Student: What are the two sequences?

Tutor: The target, a peptidase C1A papain C-terminal domain-containing protein from Mesangiospermae, is: MVFLLRAGSCWAFSAVAAIEGITYIKTGKLIPLSEQELVDCDINGTNHGCSGGFMQNAFEFVRSNHGLTSESKYPYKGFQEECRGNQLHDHVSTISGYKTVTTRSEHSLLEAVAKQPVSVAIDAGGFGFQFYSHGIFDGPCGSSLNHGVLAVGYGTTDKDKFWIVKNSWGAGWGEDGYIRMSRDVLDSEGLCGIATRASYPTK

The starting design, an 85-residue minibinder, is: MIEEIIKKLYEQAKEINPEMSYEEFVENLKSFYKGLSPEEAQKKAIEEFKAYEKFYGKDDTEKVKKVKKMLPTMIELAKFVELLQ

Predicted complex (target, then binder):
Amino acid sequence: MVFLLRAGSCWAFSAVAAIEGITYIKTGKLIPLSEQELVDCDINGTNHGCSGGFMQNAFEFVRSNHGLTSESKYPYKGFQEECRGNQLHDHVSTISGYKTVTTRSEHSLLEAVAKQPVSVAIDAGGFGFQFYSHGIFDGPCGSSLNHGVLAVGYGTTDKDKFWIVKNSWGAGWGEDGYIRMSRDVLDSEGLCGIATRASYPTK
Amino acid sequence: MIEEIIKKLYEQAKEINPEMSYEEFVENLKSFYKGLSPEEAQKKAIEEFKAYEKFYGKDDTEKVKKVKKMLPTMIELAKFVELLQ
């Protein structure tokens, strides 16, 4: 039996990209990992979409699963199928767990992002984010966390501070698949709630 | 019918972002309209487009035209926003 409806998978892309990031930092190797293994095998991740907490569940799954297989061995299909992960013993990256970032603190998020890519949840429901083209995005957006993405860096240009955020909507979206989002905004949750539910894998 | 409106809107959005899944698109729509009356939803859609057009109107006129095509469908959906929740 097909066990669930076709899954939206931003949480899996966020978690995998974070693990790929720390794996590269620790080993010097950029190894494409399987989002499909998470979609098929991490049943908690498929029940809540991209509203936060799913990246943390994905990290715990990868820890308890003793790793994640490669994209080439378990390719992405865009819908959930029966879990095949226990038939593949070719785990190519492991993690020791995950940590959360102090909530409602862009300063704490900055300290974490300075060391490695960090999975974050945002409100991606508005036109500005969905159809972002270029430049430093400063809203409008809410803080109803519904989309998982990856904070990969930060910067400043002409006194405008920003986060560099990797999305999962392809290279044709935004700046080659990335968005620059205003940083150090007045709301402690950060722009679109970016500082509310951040987490990263430990390796 | 609300599902037909959502499907039309999704096809319009795919002209802009071909890799966006239907499920992610629907969740974004629900978030966009969350807690709004039909009147508030129509106003939000119009204001969001005006902000988008103001920001990108000189720099990316083709993408703005595609987003503009979505606005009448967003306004039509807003009439039924209570069924989306």

Student: Where do they meet?

Tutor: The binder's four helices and their loops face a helical stretch of the target containing F127, Q130 and F131, along with loops bearing G125, G126, S133, H134, N146 and W169. Every structure and outcome here is computed, not measured. Each round is compared with the best design so far.

Student: True or false: F32I with Y52A would cost the binder some of its predicted binding.

Tutor: True, a great deal. Originally, binder F32 in helix 2 rests on target G125, G126 and F127, while Y52 in helix 3 packs against target F131 and hydrogen-bonds to its backbone. The variant has no reliable pose. Losing both rings probably hollows out the interface, though their effects can't be separated.

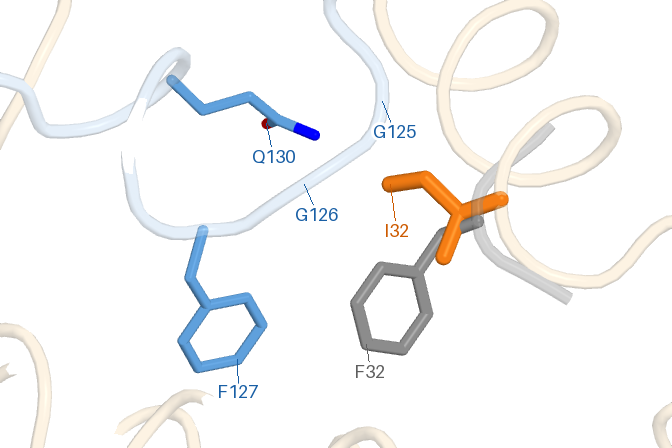
F32I, overlaid on the earlier pose near target G125, G126, F127 and Q130, with the old side chain gray, the new one orange and target residues blue. Dashes in these pictures mark polar contacts in a single prediction; the text counts only contacts that most of the models share.

Student: How does K34E with Y52K change predicted binding?

Tutor: It erodes it severely, leaving no dependable pose. Binder K34, in a loop, has no lasting target contact to lose. That points toward Y52K, which trades a ring beside target F131 for a charge that is costly to bury, but neither mutation is tested alone.

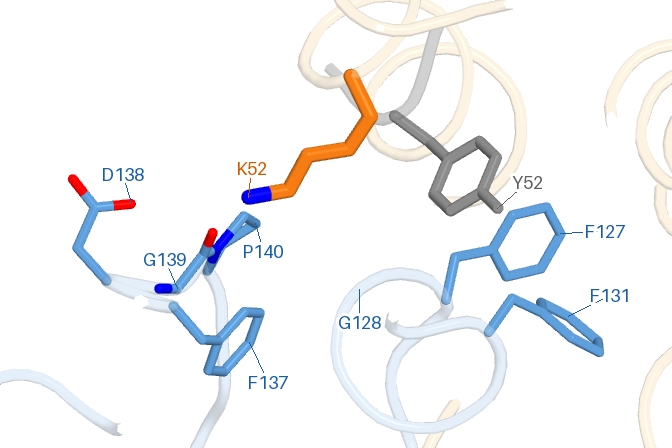
Y52K, overlaid on the earlier pose near target F127, F131, F137 and P140.

Student: Tell me if N28F compromises modelled binding.

Tutor: It doesn't; it strengthens it, and N28F is carried forward. In helix 2, the asparagine packs only against target Q130, whereas phenylalanine also covers G125, G126 and F127. Glycines leave backbone exposed for a flat ring to lie on, which may outweigh the hydrogen bonds that binder E19 and E24 lose to target G170 and W169.

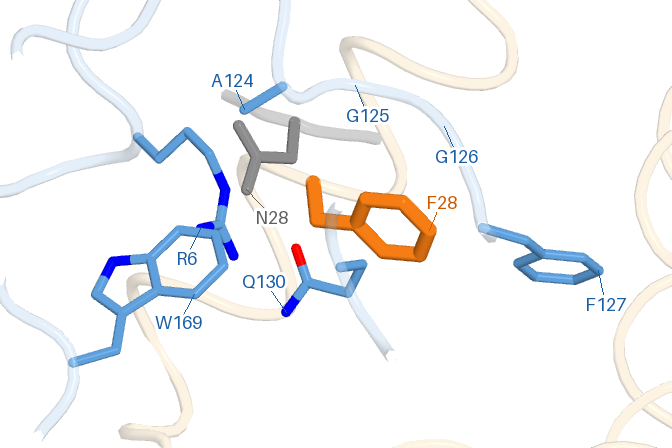
N28F beside target G125, G126, F127 and Q130.

Student: Does F28R with Y52F compromise predicted binding relative to that design?

Tutor: No, it roughly matches it, so neither is kept. Binder R28 moves to target A124, G125, N146 and W169 and hydrogen-bonds to H147. Binder F52 loses the hydrogen bond to target F131 but packs on F127 and F131. The ring at 52 may matter more than its hydroxyl, unless the arginine is masking a loss.

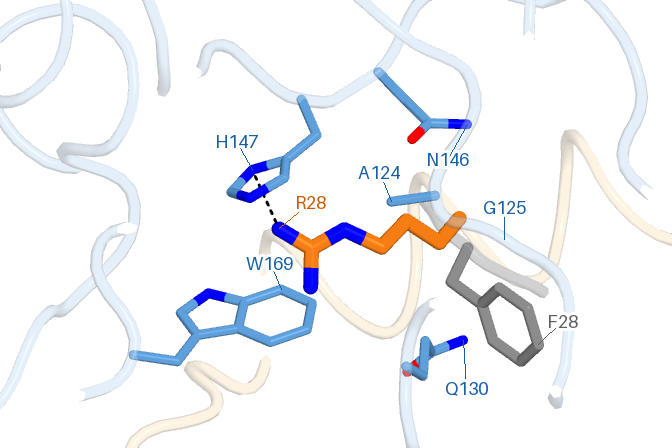
F28R near target A124, G125, N146, H147 and W169, with the old binder overlaid on the new pose.

Student: True or false: S31R would cost some predicted binding.

Tutor: False; it stays about level, and serine remains. Binder S31 in helix 2 hydrogen-bonds to target N146, and arginine packs against that residue instead, apparently an even trade.

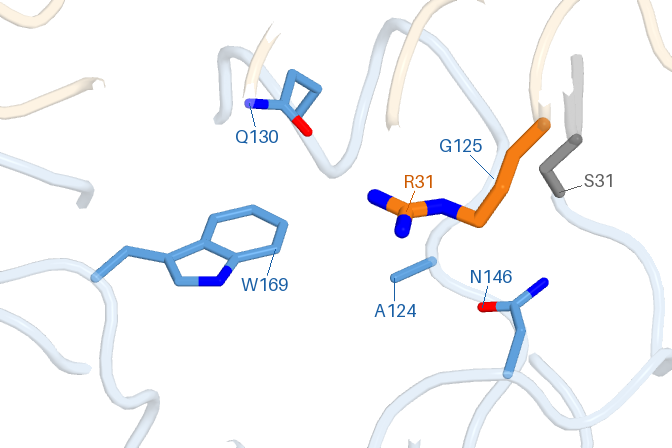
S31R near target G125, Q130 and N146.

Student: What does F28Y with Y56W do to modelled binding?

Tutor: It erodes it badly, and no trustworthy pose emerges. Binder Y56 in helix 3 normally packs on target S133 and H134 and hydrogen-bonds to their backbone. Tryptophan lacks its hydroxyl, while tyrosine at 28 adds one near the target's glycines. Either could upset the fit.

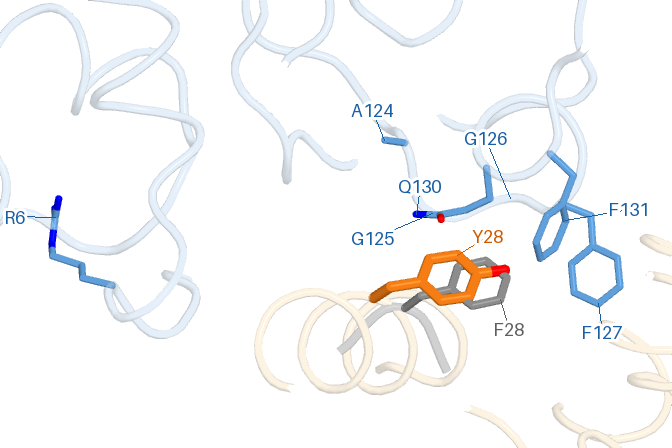
F28Y near target G125, G126, F127, Q130 and F131.

Student: Tell me if F28H with E48Y compromises predicted binding.

Tutor: Yes, heavily, and the pose becomes uncertain. Histidine offers the target's glycines a smaller, more polar ring. Binder E48 in helix 3 packs against target F127 and hydrogen-bonds to its backbone, which a bulky tyrosine is unlikely to reproduce. The blame can't be divided.

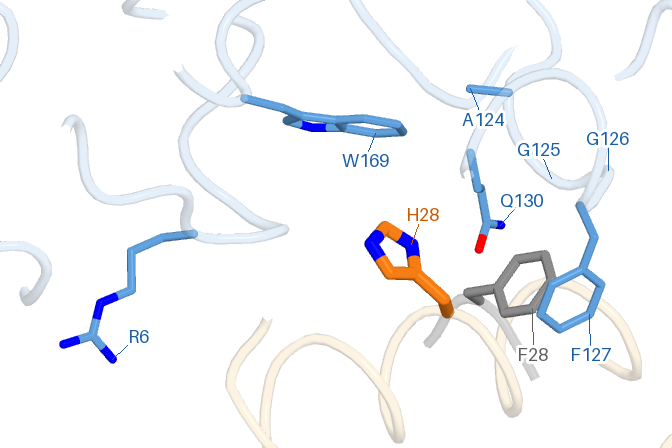
F28H near target G125, G126, F127 and Q130.

Student: Does E48K with A51I compromise predicted binding against the best design so far?

Tutor: Yes, by a wide margin, with no convincing pose. Lysine can't accept a backbone hydrogen bond from target F127 as glutamate can. Binder A51, also in helix 3, sits against target P140, where isoleucine may be too large.

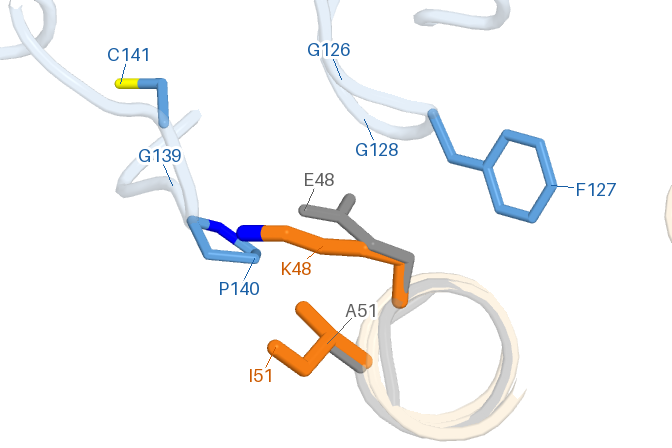
E48K and A51I, overlaid on the earlier pose near target F127, G128 and P140.

Student: True or false: M20R with E27S would cost some predicted binding.

Tutor: False; it gains, and both are kept. Binder loop residue 20 goes from packing on target Q130 to hydrogen-bonding with it. In helix 2, serine gives up E27's contacts with target R6 and A7. Binder K63 also gains a hydrogen bond to the backbone of target Y132. The new polar links may help, but neither mutation earns sole credit.

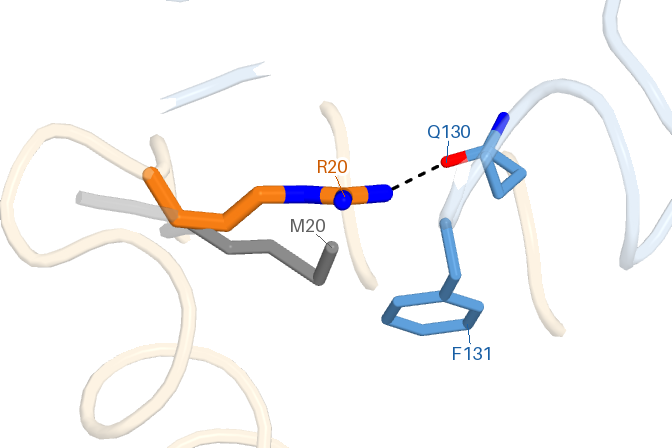
M20R beside target Q130 and F131.

Student: How does A13L with M74L change modelled binding?

Tutor: It boosts it, and both carry forward. In helix 1, binder A13 has no stable target contact by now, while leucine reaches F131. In helix 4, M74 touches target F127, and leucine touches F131 too. Binder F25 also meets F131, although I16 lets go. Together the leucines plausibly make a snugger hydrophobic pocket for the target's rings.

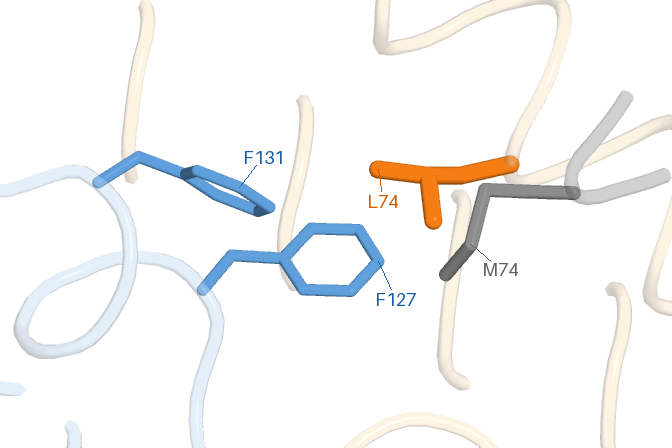
M74L beside target F127 and F131.

Student: Tell me if E19L compromises predicted binding.

Tutor: Yes, greatly. Binder E19, in a loop, lies against target G170, and leucine finds no lasting partner. Binder F25 also loses target F131, and F28 loses F127. Perhaps this exposed spot prefers a polar residue, but the contacts only partly explain so large a drop.

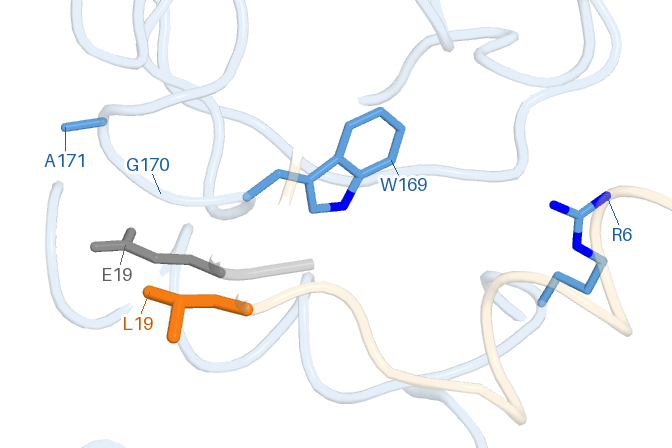
E19L near target R6, W169, G170 and A171.

Student: Does E24M with F32Y compromise predicted binding relative to the best design so far?

Tutor: Yes, severely, and the binder shifts. Its residue 24, in helix 2, moves from target A7 to target F13. Binder Y32 keeps target F127 and adds G125, but binder L13 and F25 come off F131. The new contacts seem a poor exchange for that packing.

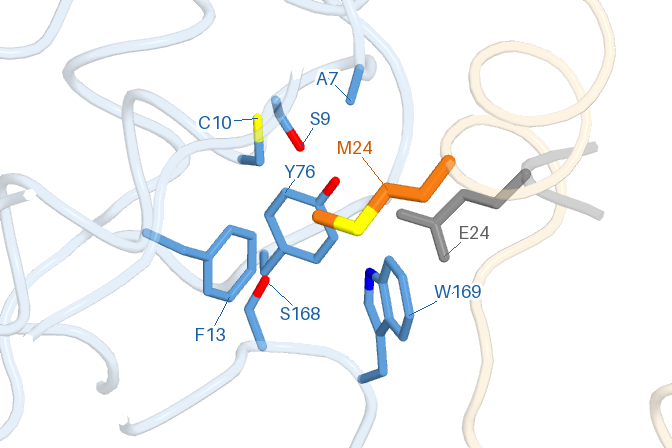
E24M near target A7, S9, F13 and W169.

Student: True or false: E24R with M70Q would cost some predicted binding.

Tutor: True, a lot, and the pose shifts again. Binder R24 reaches target F13 and hydrogen-bonds to the backbone of S168. In helix 4, Q70 touches target F131 as methionine does, but is more polar. Binder L13 and F25 again lose F131. Both replacements of E24 accompany a shift, suggesting it helps position the binder, though neither comes alone.

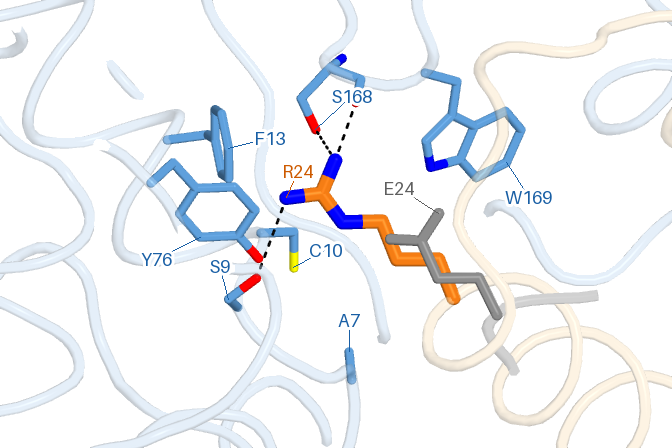
E24R near target A7, F13, S168 and W169.

Student: What does E48D do to modelled binding?

Tutor: It plainly erodes it. Aspartate keeps the charge and still touches target F127, but the backbone hydrogen bond disappears, as does the packing of binder L13 and F25 on target F131. Being one carbon shorter, it probably lacks the reach.

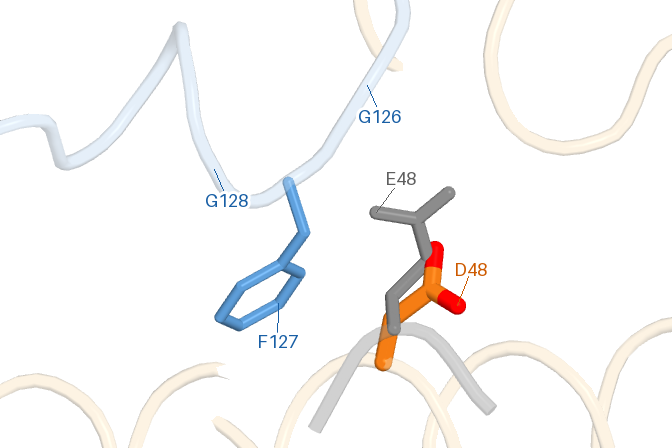
E48D beside target G126, F127 and G128.

Student: Tell me if Y56L compromises predicted binding.

Tutor: Yes, sharply. Binder Y56 packs on target S133 and H134 and hydrogen-bonds to their backbone, whereas leucine only grazes S133. Binder K63 also loses its bond to target G174. This loop seems to need both tyrosine's length and its hydroxyl, which would fit the earlier result with tryptophan.

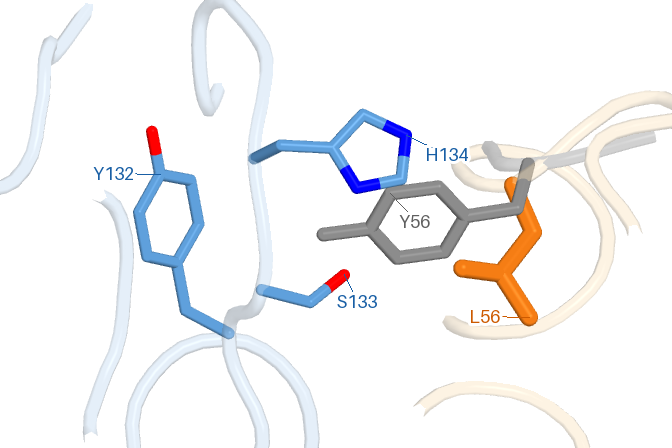
Y56L near target Y132, S133 and H134.

Student: Does F49E with L83D compromise predicted binding against the best design so far?

Tutor: No, it's an improvement, and both are kept. Binder residue 49 in helix 3 only brushes target F127, before and after, and residue 83 in helix 4 has no stable target contact in either form. Binder F32 picks up target G126, but the contacts don't really explain the gain.

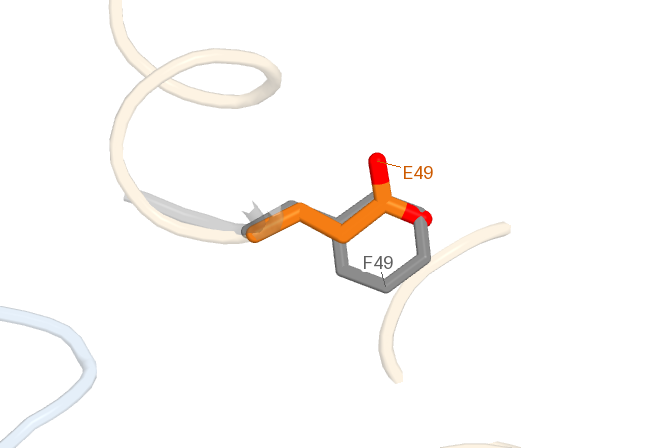
F49E, with no target residue close enough to be drawn.

Student: True or false: F28Y with E48V would cost some predicted binding.

Tutor: True, a great deal. Binder Y28 keeps target Q130 and finds F3, but leaves G125, G126, F127 and F131. Binder V48 touches target F127 yet has no side-chain group for the hydrogen bond. Binder F32 also loses target G126 and F127. Both mutations plausibly loosen the hold on F127.

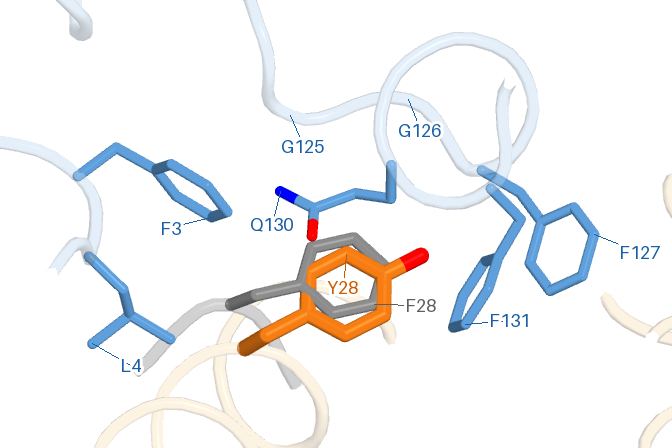
F28Y near target F3, G125, G126, F127, Q130 and F131.

Student: Which design is best overall?

Tutor: The one carrying A13L, M20R, E27S, N28F, F49E, M74L and L83D. It is predicted to bind far better than the start, with a confidently modelled interface: MIEEIIKKLYEQLKEINPERSYEEFVSFLKSFYKGLSPEEAQKKAIEEEKAYEKFYGKDDTEKVKKVKKMLPTLIELAKFVEDLQ

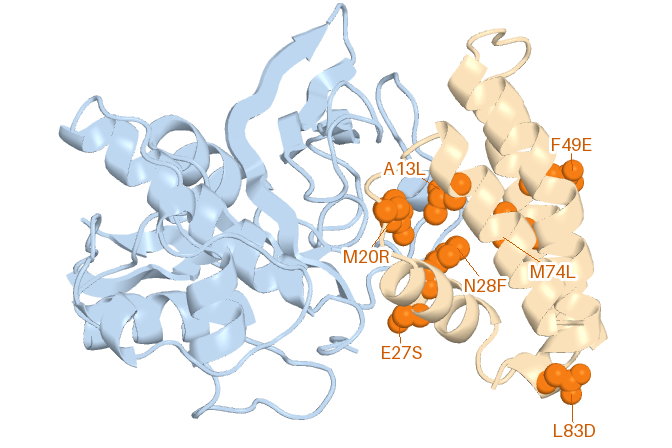
The whole final complex, with the target pale blue, the binder pale orange and side chains that differ from the start as orange spheres.

Student: So what does this target want from a binder?

Tutor: The predictions favor a hydrophobic pocket around target F127 and F131. Binder F28, F32 and Y52 supply rings, supported by L13, F25, M70 and L74. Phenylalanine at 28 has the clearest evidence, although arginine there holds level when paired with Y52F.

Around that pocket, they favor well-placed hydrogen bonds: binder E48 to the backbone of target F127, Y56 to the backbone of S133 and H134, and R20 to Q130, despite R20's like charge near target R6. Binder position 31 takes serine or arginine, and acidic residues at 49 and 83 are favored as a pair.

They disfavor shortening binder E48, or putting leucine at 19 or 56. On the weaker evidence of paired mutations, avoid removing the ring at 52, replacing E24 or F32, and placing tyrosine or histidine at 28.